The target is a DM13 domain-containing protein from Tylenchomorpha.

Target sequence: MLQSGPIKVLDTKTIEVTEFTFLSDNLPAWFMVGKEIMPNAKGHIVPIFDKINKSFNCDSLREYHNETVTLRLPDPFDIKDVFWFAIFSIPRNIPLSHIYLPYNDMQLPPDLVNLQTPQCIWRRNIA

Starting nanobody, numbered sequentially along the chain: QVQLVESGGGLVQAGGSLRLSCAASGFTVGSNNMRWYRQAPGKEREWVAAITSIGGGTYYADSVKGRFTISRDNAKNTVYLQMNSLKPEDTAVYYCNVPRIDESGEIKPYWGQGTQVTVSA

All structures and binding outcomes here are computed predictions, not laboratory measurements.

The first step makes two swaps in the binder, I54→V in CDR2 and P99→L in CDR3. I54 rests against target Y103 and N104, while P99 sits against target Y100, L101 and P102. The variant is predicted to bind worse, so the starting design remains the incumbent, the best design so far. The variant cannot be placed reliably on the target, which leaves its contacts unknown. Valine may have too little reach, or leucine may fit poorly where the compact proline sat, but the two effects cannot be separated.

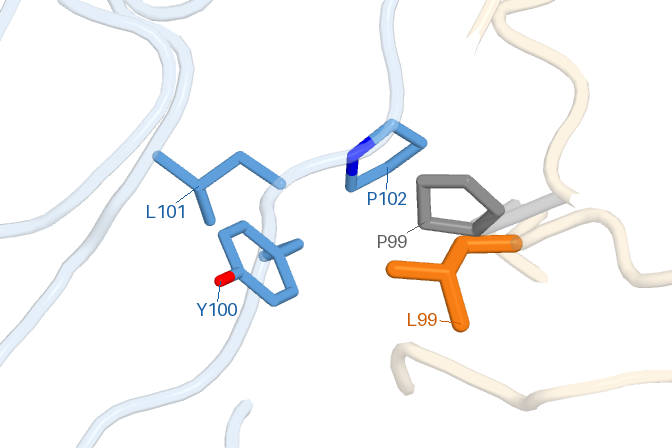
P99→L beside target Y100, L101 and P102, with the old side chain gray, the new one orange and the target's residues blue. Throughout, dashed lines are the polar contacts of just the one model drawn; only those that persist from model to model count as bonds in the text.

Next come S53→I in CDR2 and S104→D in CDR3. S53 touches target Y103 and hydrogen-bonds to target N104, whereas S104 only grazes target K8. Predicted binding is about the same, and the incumbent stays. Isoleucine keeps the contact with target Y103 but has no hydroxyl for the hydrogen bond, and binder R100 gains a contact with target M106. The aspartate remains at the fringe of target K8, with no salt bridge despite their opposite charges.

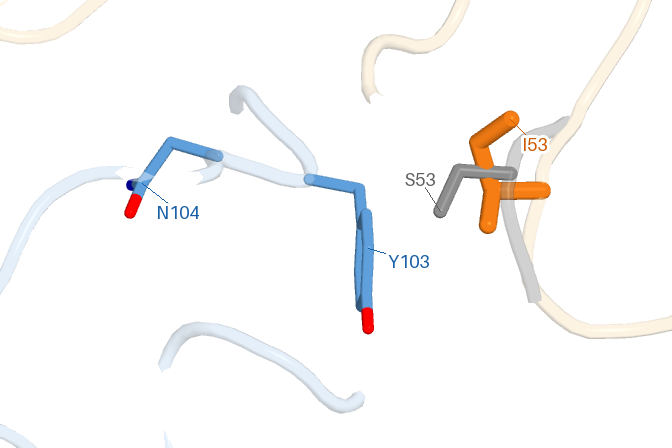
S53→I with target Y103 and N104.

The swap T28→S removes a methyl group from a CDR1 residue that has no steady contact with the target. The modelled interaction is essentially unchanged, and the swap is not kept. Serine just brushes target D105, so this position probably lies too far out for such a small change to matter.

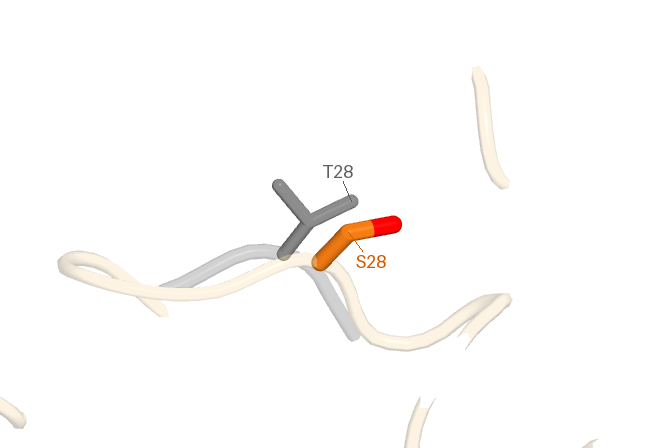
T28→S, with no target residue near enough to be drawn.

In CDR3, E106→F puts an aromatic ring in place of a glutamate that lies against target P6. The variant comes out level in the prediction, and E106 stays. Phenylalanine touches both P6 and K8 of the target, but elsewhere binder R35 and W47 lose target I37, and binder Y37 loses target Y100. The local gain and the distant losses may cancel.

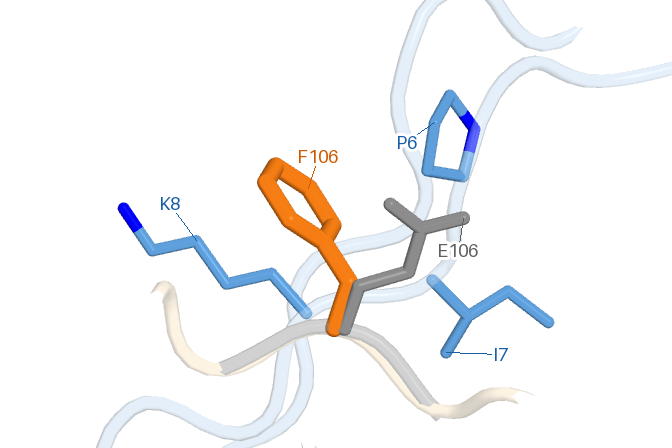
E106→F alongside target P6, I7 and K8.

The following step introduces two tyrosines, N33→Y in CDR1 and R100→Y in CDR3. N33 nestles against target F83 and Y103, and R100 forms a salt bridge with target D105. The result is a far poorer predicted binder and is set aside. It has no dependable modelled position on the target. Losing the charge pair is a plausible cause, though a bulky ring at binder position 33 could also crowd the target's aromatic residues.

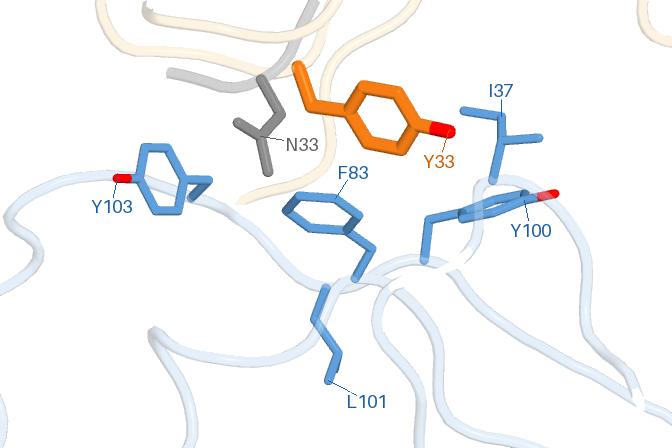
N33→Y among target I37, F83, Y100, L101 and Y103.

R35→Y changes a single CDR1 residue, an arginine lying against target I37 and Y100. The modelled interaction gets much stronger, and this variant becomes the incumbent. The tyrosine touches only target Y100. Around it, binder Y59 gains target F83 as binder N33 loses it, and binder I107 gains target P102. This lone swap earns the credit: a neutral ring probably suits the largely hydrophobic patch better than a charge with no partner, and may let neighboring residues settle more closely.

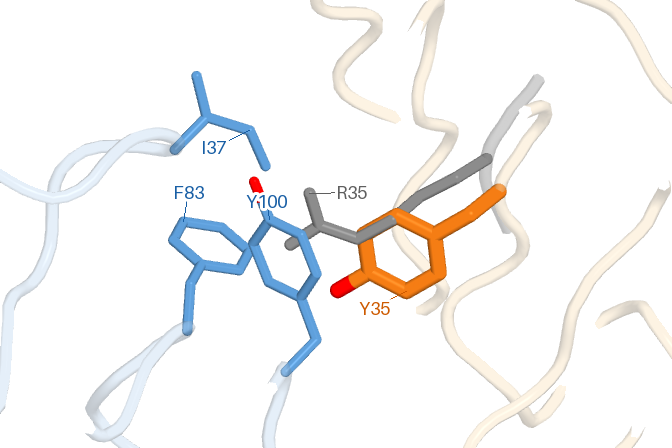
R35→Y with target I37, F83 and Y100.

On that background, A50→L enlarges a small CDR2 side chain that touches target I37. The variant falls far behind in the prediction, so alanine is retained. Leucine reaches both I37 and F83 of the target, but binder T52 and Y59 lose their hold on F83. The larger side chain seems to wedge into a space its neighbors already serve, which shows how an added hydrophobic contact can cost more than it brings.

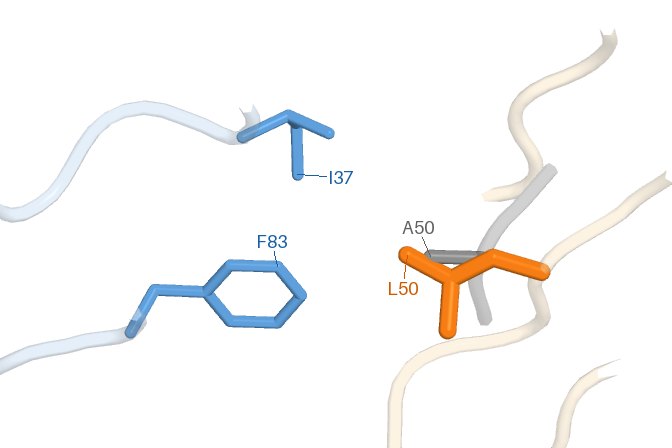
A50→L next to target I37 and F83.

The next step pairs the reversal Y35→R with A50→G. In the incumbent, Y35 leans on target Y100 and A50 on target I37. This pair is predicted to bind much worse and is dropped. Arginine still touches target Y100, but glycine makes no lasting contact. Among other shifts, binder Y59 loses target F83 and binder I107 loses target P102, the contacts that arrived with Y35. Undoing the tyrosine could explain much of the decline, so the cost of glycine itself is uncertain.

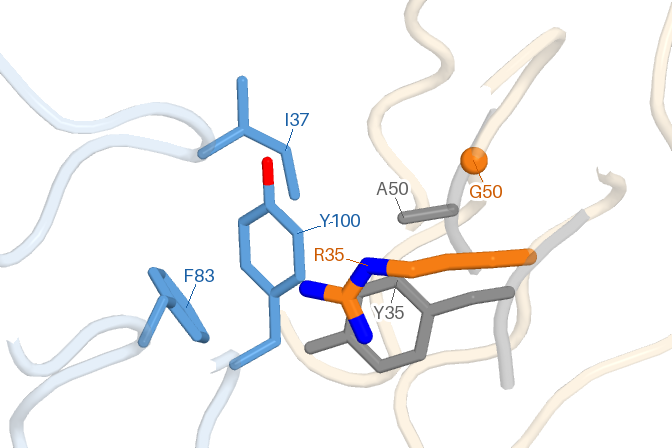
Y35→R and A50→G with target I37, F83 and Y100.

Y35→I and P99→V bring in two branched aliphatic side chains. The tyrosine contacts target Y100, and the proline spans target Y100, L101 and P102. The modelled interaction gets weaker, leaving the incumbent in place. Isoleucine maintains contact with target Y100, but valine only skims target Y100 and P102, and binder Y59 parts from target F83. Proline's shape and rigid backbone may be what holds this stretch close, although the missing aromatic ring at position 35 may contribute too.

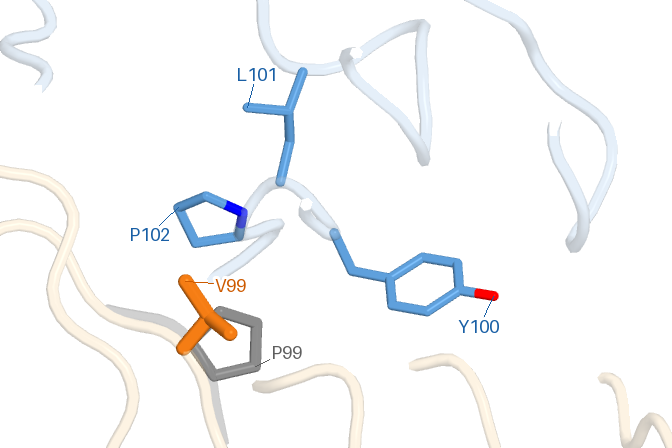
P99→V beside target Y100, L101 and P102.

Another step combines Y59→M in CDR2 with I107→N in CDR3. Y59 covers target I37 and F83. I107 makes a backbone-to-backbone hydrogen bond with target I7 and tucks its side chain against target V9, I99 and P102. The combination is a much poorer predicted binder, and neither swap is kept. No trustworthy arrangement of the complex emerges. A polar amide is likely a poor match for the nonpolar surface under I107, and flexible methionine may not replace the flat face of Y59.

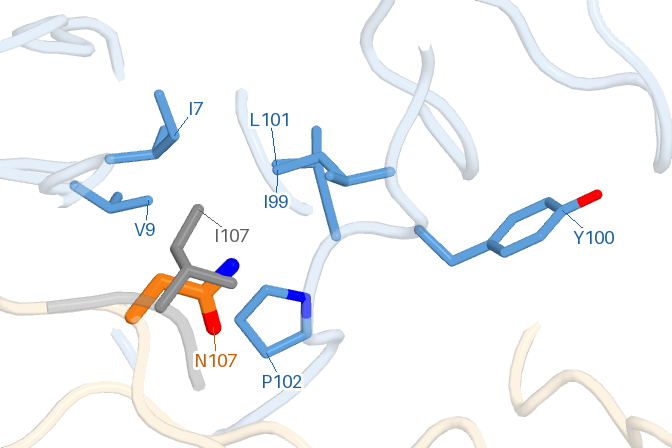
I107→N among target I7, V9, I99 and P102.

S31→T in CDR1 is then tried with G105→F in CDR3. S31 touches target D105, while G105 pairs its backbone with that of target V9. The variant comes out ahead in the prediction, and both swaps pass into the new incumbent. Threonine keeps the contact with target D105 and adds a hydrogen bond to it. Phenylalanine preserves the backbone bond and reaches target P109, a nonpolar contact that glycine has no side chain to make. Either addition, or both, could account for the gain.

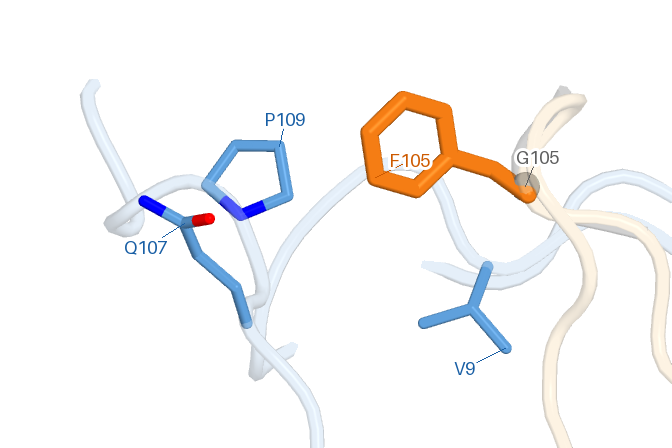
G105→F with target V9, Q107 and P109.

Two adjacent CDR3 residues change in R100→Y and I101→E. R100 holds the salt bridge to target D105, and I101 sits among target V9, P102, M106 and L108. Predicted binding is far worse, and the incumbent stands. The variant's placement is too uncertain for contacts to be read. Chemically, the pair removes a positive charge near the target's aspartate and puts a negative one into a hydrophobic cluster, and both changes are plausibly costly.

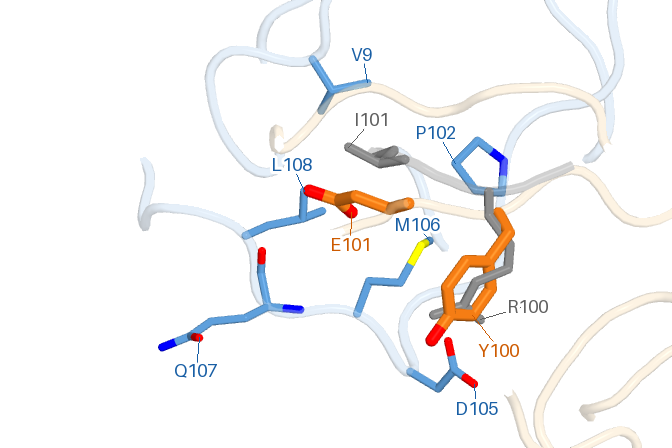
I101→E and R100→Y laid onto the earlier design's pose, with target V9, P102, D105, M106 and L108.

R100→I and E106→I each replace a charged CDR3 residue with isoleucine. The arginine pairs with target D105, and the glutamate now lies along target P6 and K8. The modelled interaction becomes much weaker, so both swaps are discarded. I106 retains the glutamate's contacts, but I100 loses the salt bridge and hardly reaches target P102. Binder P99 also loses target P102, and binder I101 loses target L108. Since position 106 tolerated phenylalanine earlier, the missing arginine is the likelier cause.

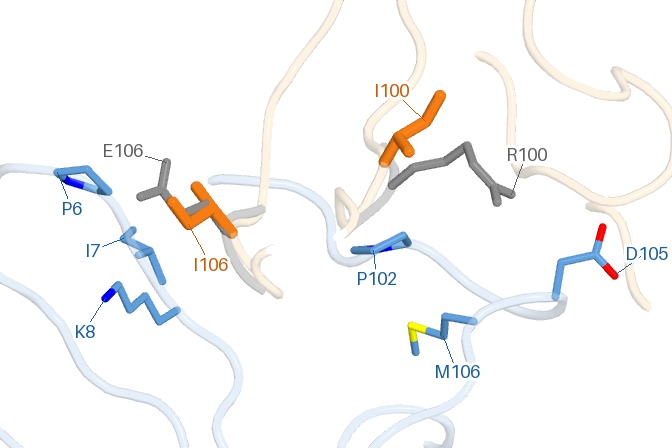
E106→I and R100→I with target P6, K8, P102, D105 and M106.

N32→Y in CDR1 and R100→W in CDR3 alter two residues that engage target D105, by a hydrogen bond and a salt bridge respectively. This variant comes out far behind in the prediction and is not carried forward. Tyrosine rests on target N104 instead, and tryptophan makes only glancing contact with target P102. Binder T31 also loses its hydrogen bond to target D105. New contacts from binder F105 to target L108 and from binder I107 to target I7 apparently cannot make up for dismantling the polar network around the aspartate.

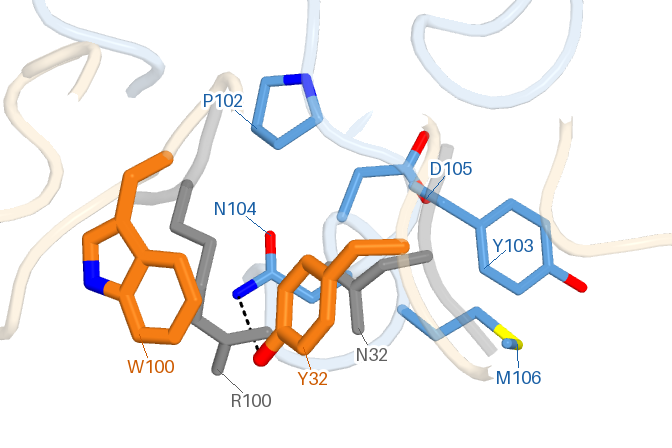
N32→Y and R100→W near target P102, N104 and D105.

The swaps S53→N in CDR2 and I101→L in CDR3 each stay within a chemical class. S53 at this point touches just target Y103, and I101 contacts target V9, P102, M106 and L108. The variant is a better predicted binder and takes over as the incumbent. Asparagine stays against target Y103, and leucine keeps target V9, P102 and M106, while target L108 now meets binder F105. The hydrophobic side chains may share this surface more comfortably, but the contacts do not clearly explain the gain or assign it to either swap.

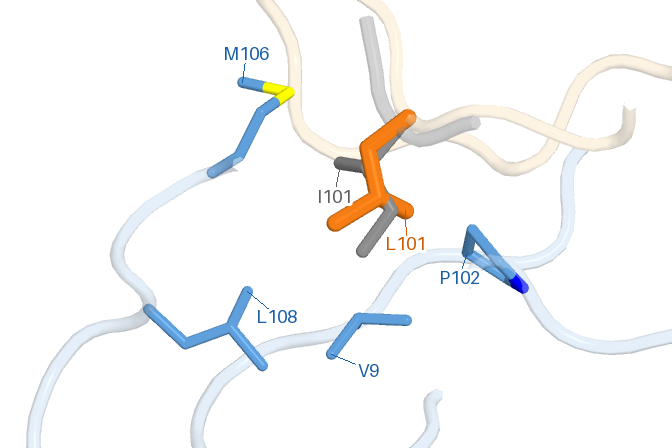
I101→L among target V9, P102, M106 and L108.

I54→H in CDR2 and L101→Y in CDR3 exchange aliphatic side chains for rings with polar groups. I54 touches target Y103, and L101 lies against target V9, P102 and M106. The pair is predicted to bind better, and both swaps are kept. Histidine contacts target F83 as well as Y103 and hydrogen-bonds to the backbone of target V82. Tyrosine keeps the leucine's contacts, reaches target L108 and adds a backbone hydrogen bond to target D105. Both residues appear to fill more of the surface while gaining a polar anchor, so neither can be credited alone.

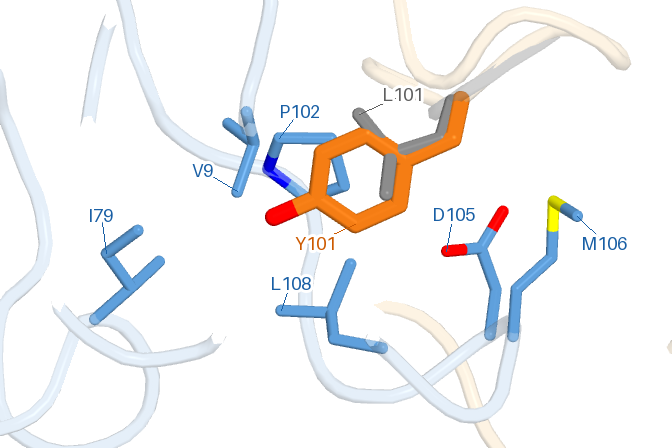
L101→Y with target V9, I79, P102, D105, M106 and L108.

This incumbent is the best design overall. It carries S31→T, R35→Y, S53→N, I54→H, I101→Y and G105→F, has a confidently modelled interface, and is predicted to bind far better than the starting nanobody.

Final sequence: QVQLVESGGGLVQAGGSLRLSCAASGFTVGTNNMYWYRQAPGKEREWVAAITNHGGGTYYADSVKGRFTISRDNAKNTVYLQMNSLKPEDTAVYYCNVPRYDESFEIKPYWGQGTQVTVSA

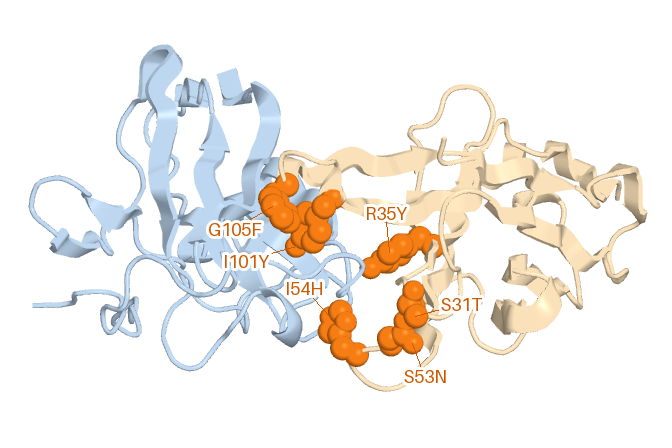
The whole final complex, with the target pale blue, the binder pale orange and the side chains that differ from the start as orange spheres.

The predictions favor a binder that covers two largely hydrophobic areas of this target and supplies a charged partner for target D105. On the area formed by target I37, M38, F83, Y100 and Y103, the clearest preference is for tyrosine over arginine at binder position 35. Binder W47, T52 and Y59 extend that cover around a small A50, while N33, N53 and H54 meet target Y103.

On the other area, around target V9, P102, M106, L108 and P109, the favored CDR3 has proline at 99, aromatic residues at 101 and 105, and a hydrophobic I107. The backbones of binder residues 105 and 107 pair with the target strand at V9 and I7. Binder R100 provides the salt bridge, and every variant lacking it is predicted to bind far worse, although each also carries a second swap.

Binder positions 28, 104 and 106 appear more tolerant. The predictions argue against crowding position 50 or restoring arginine at 35 and, less certainly because the swaps came in pairs, against replacing P99 or R100, placing an acid at 101, or putting a small polar side chain at 107.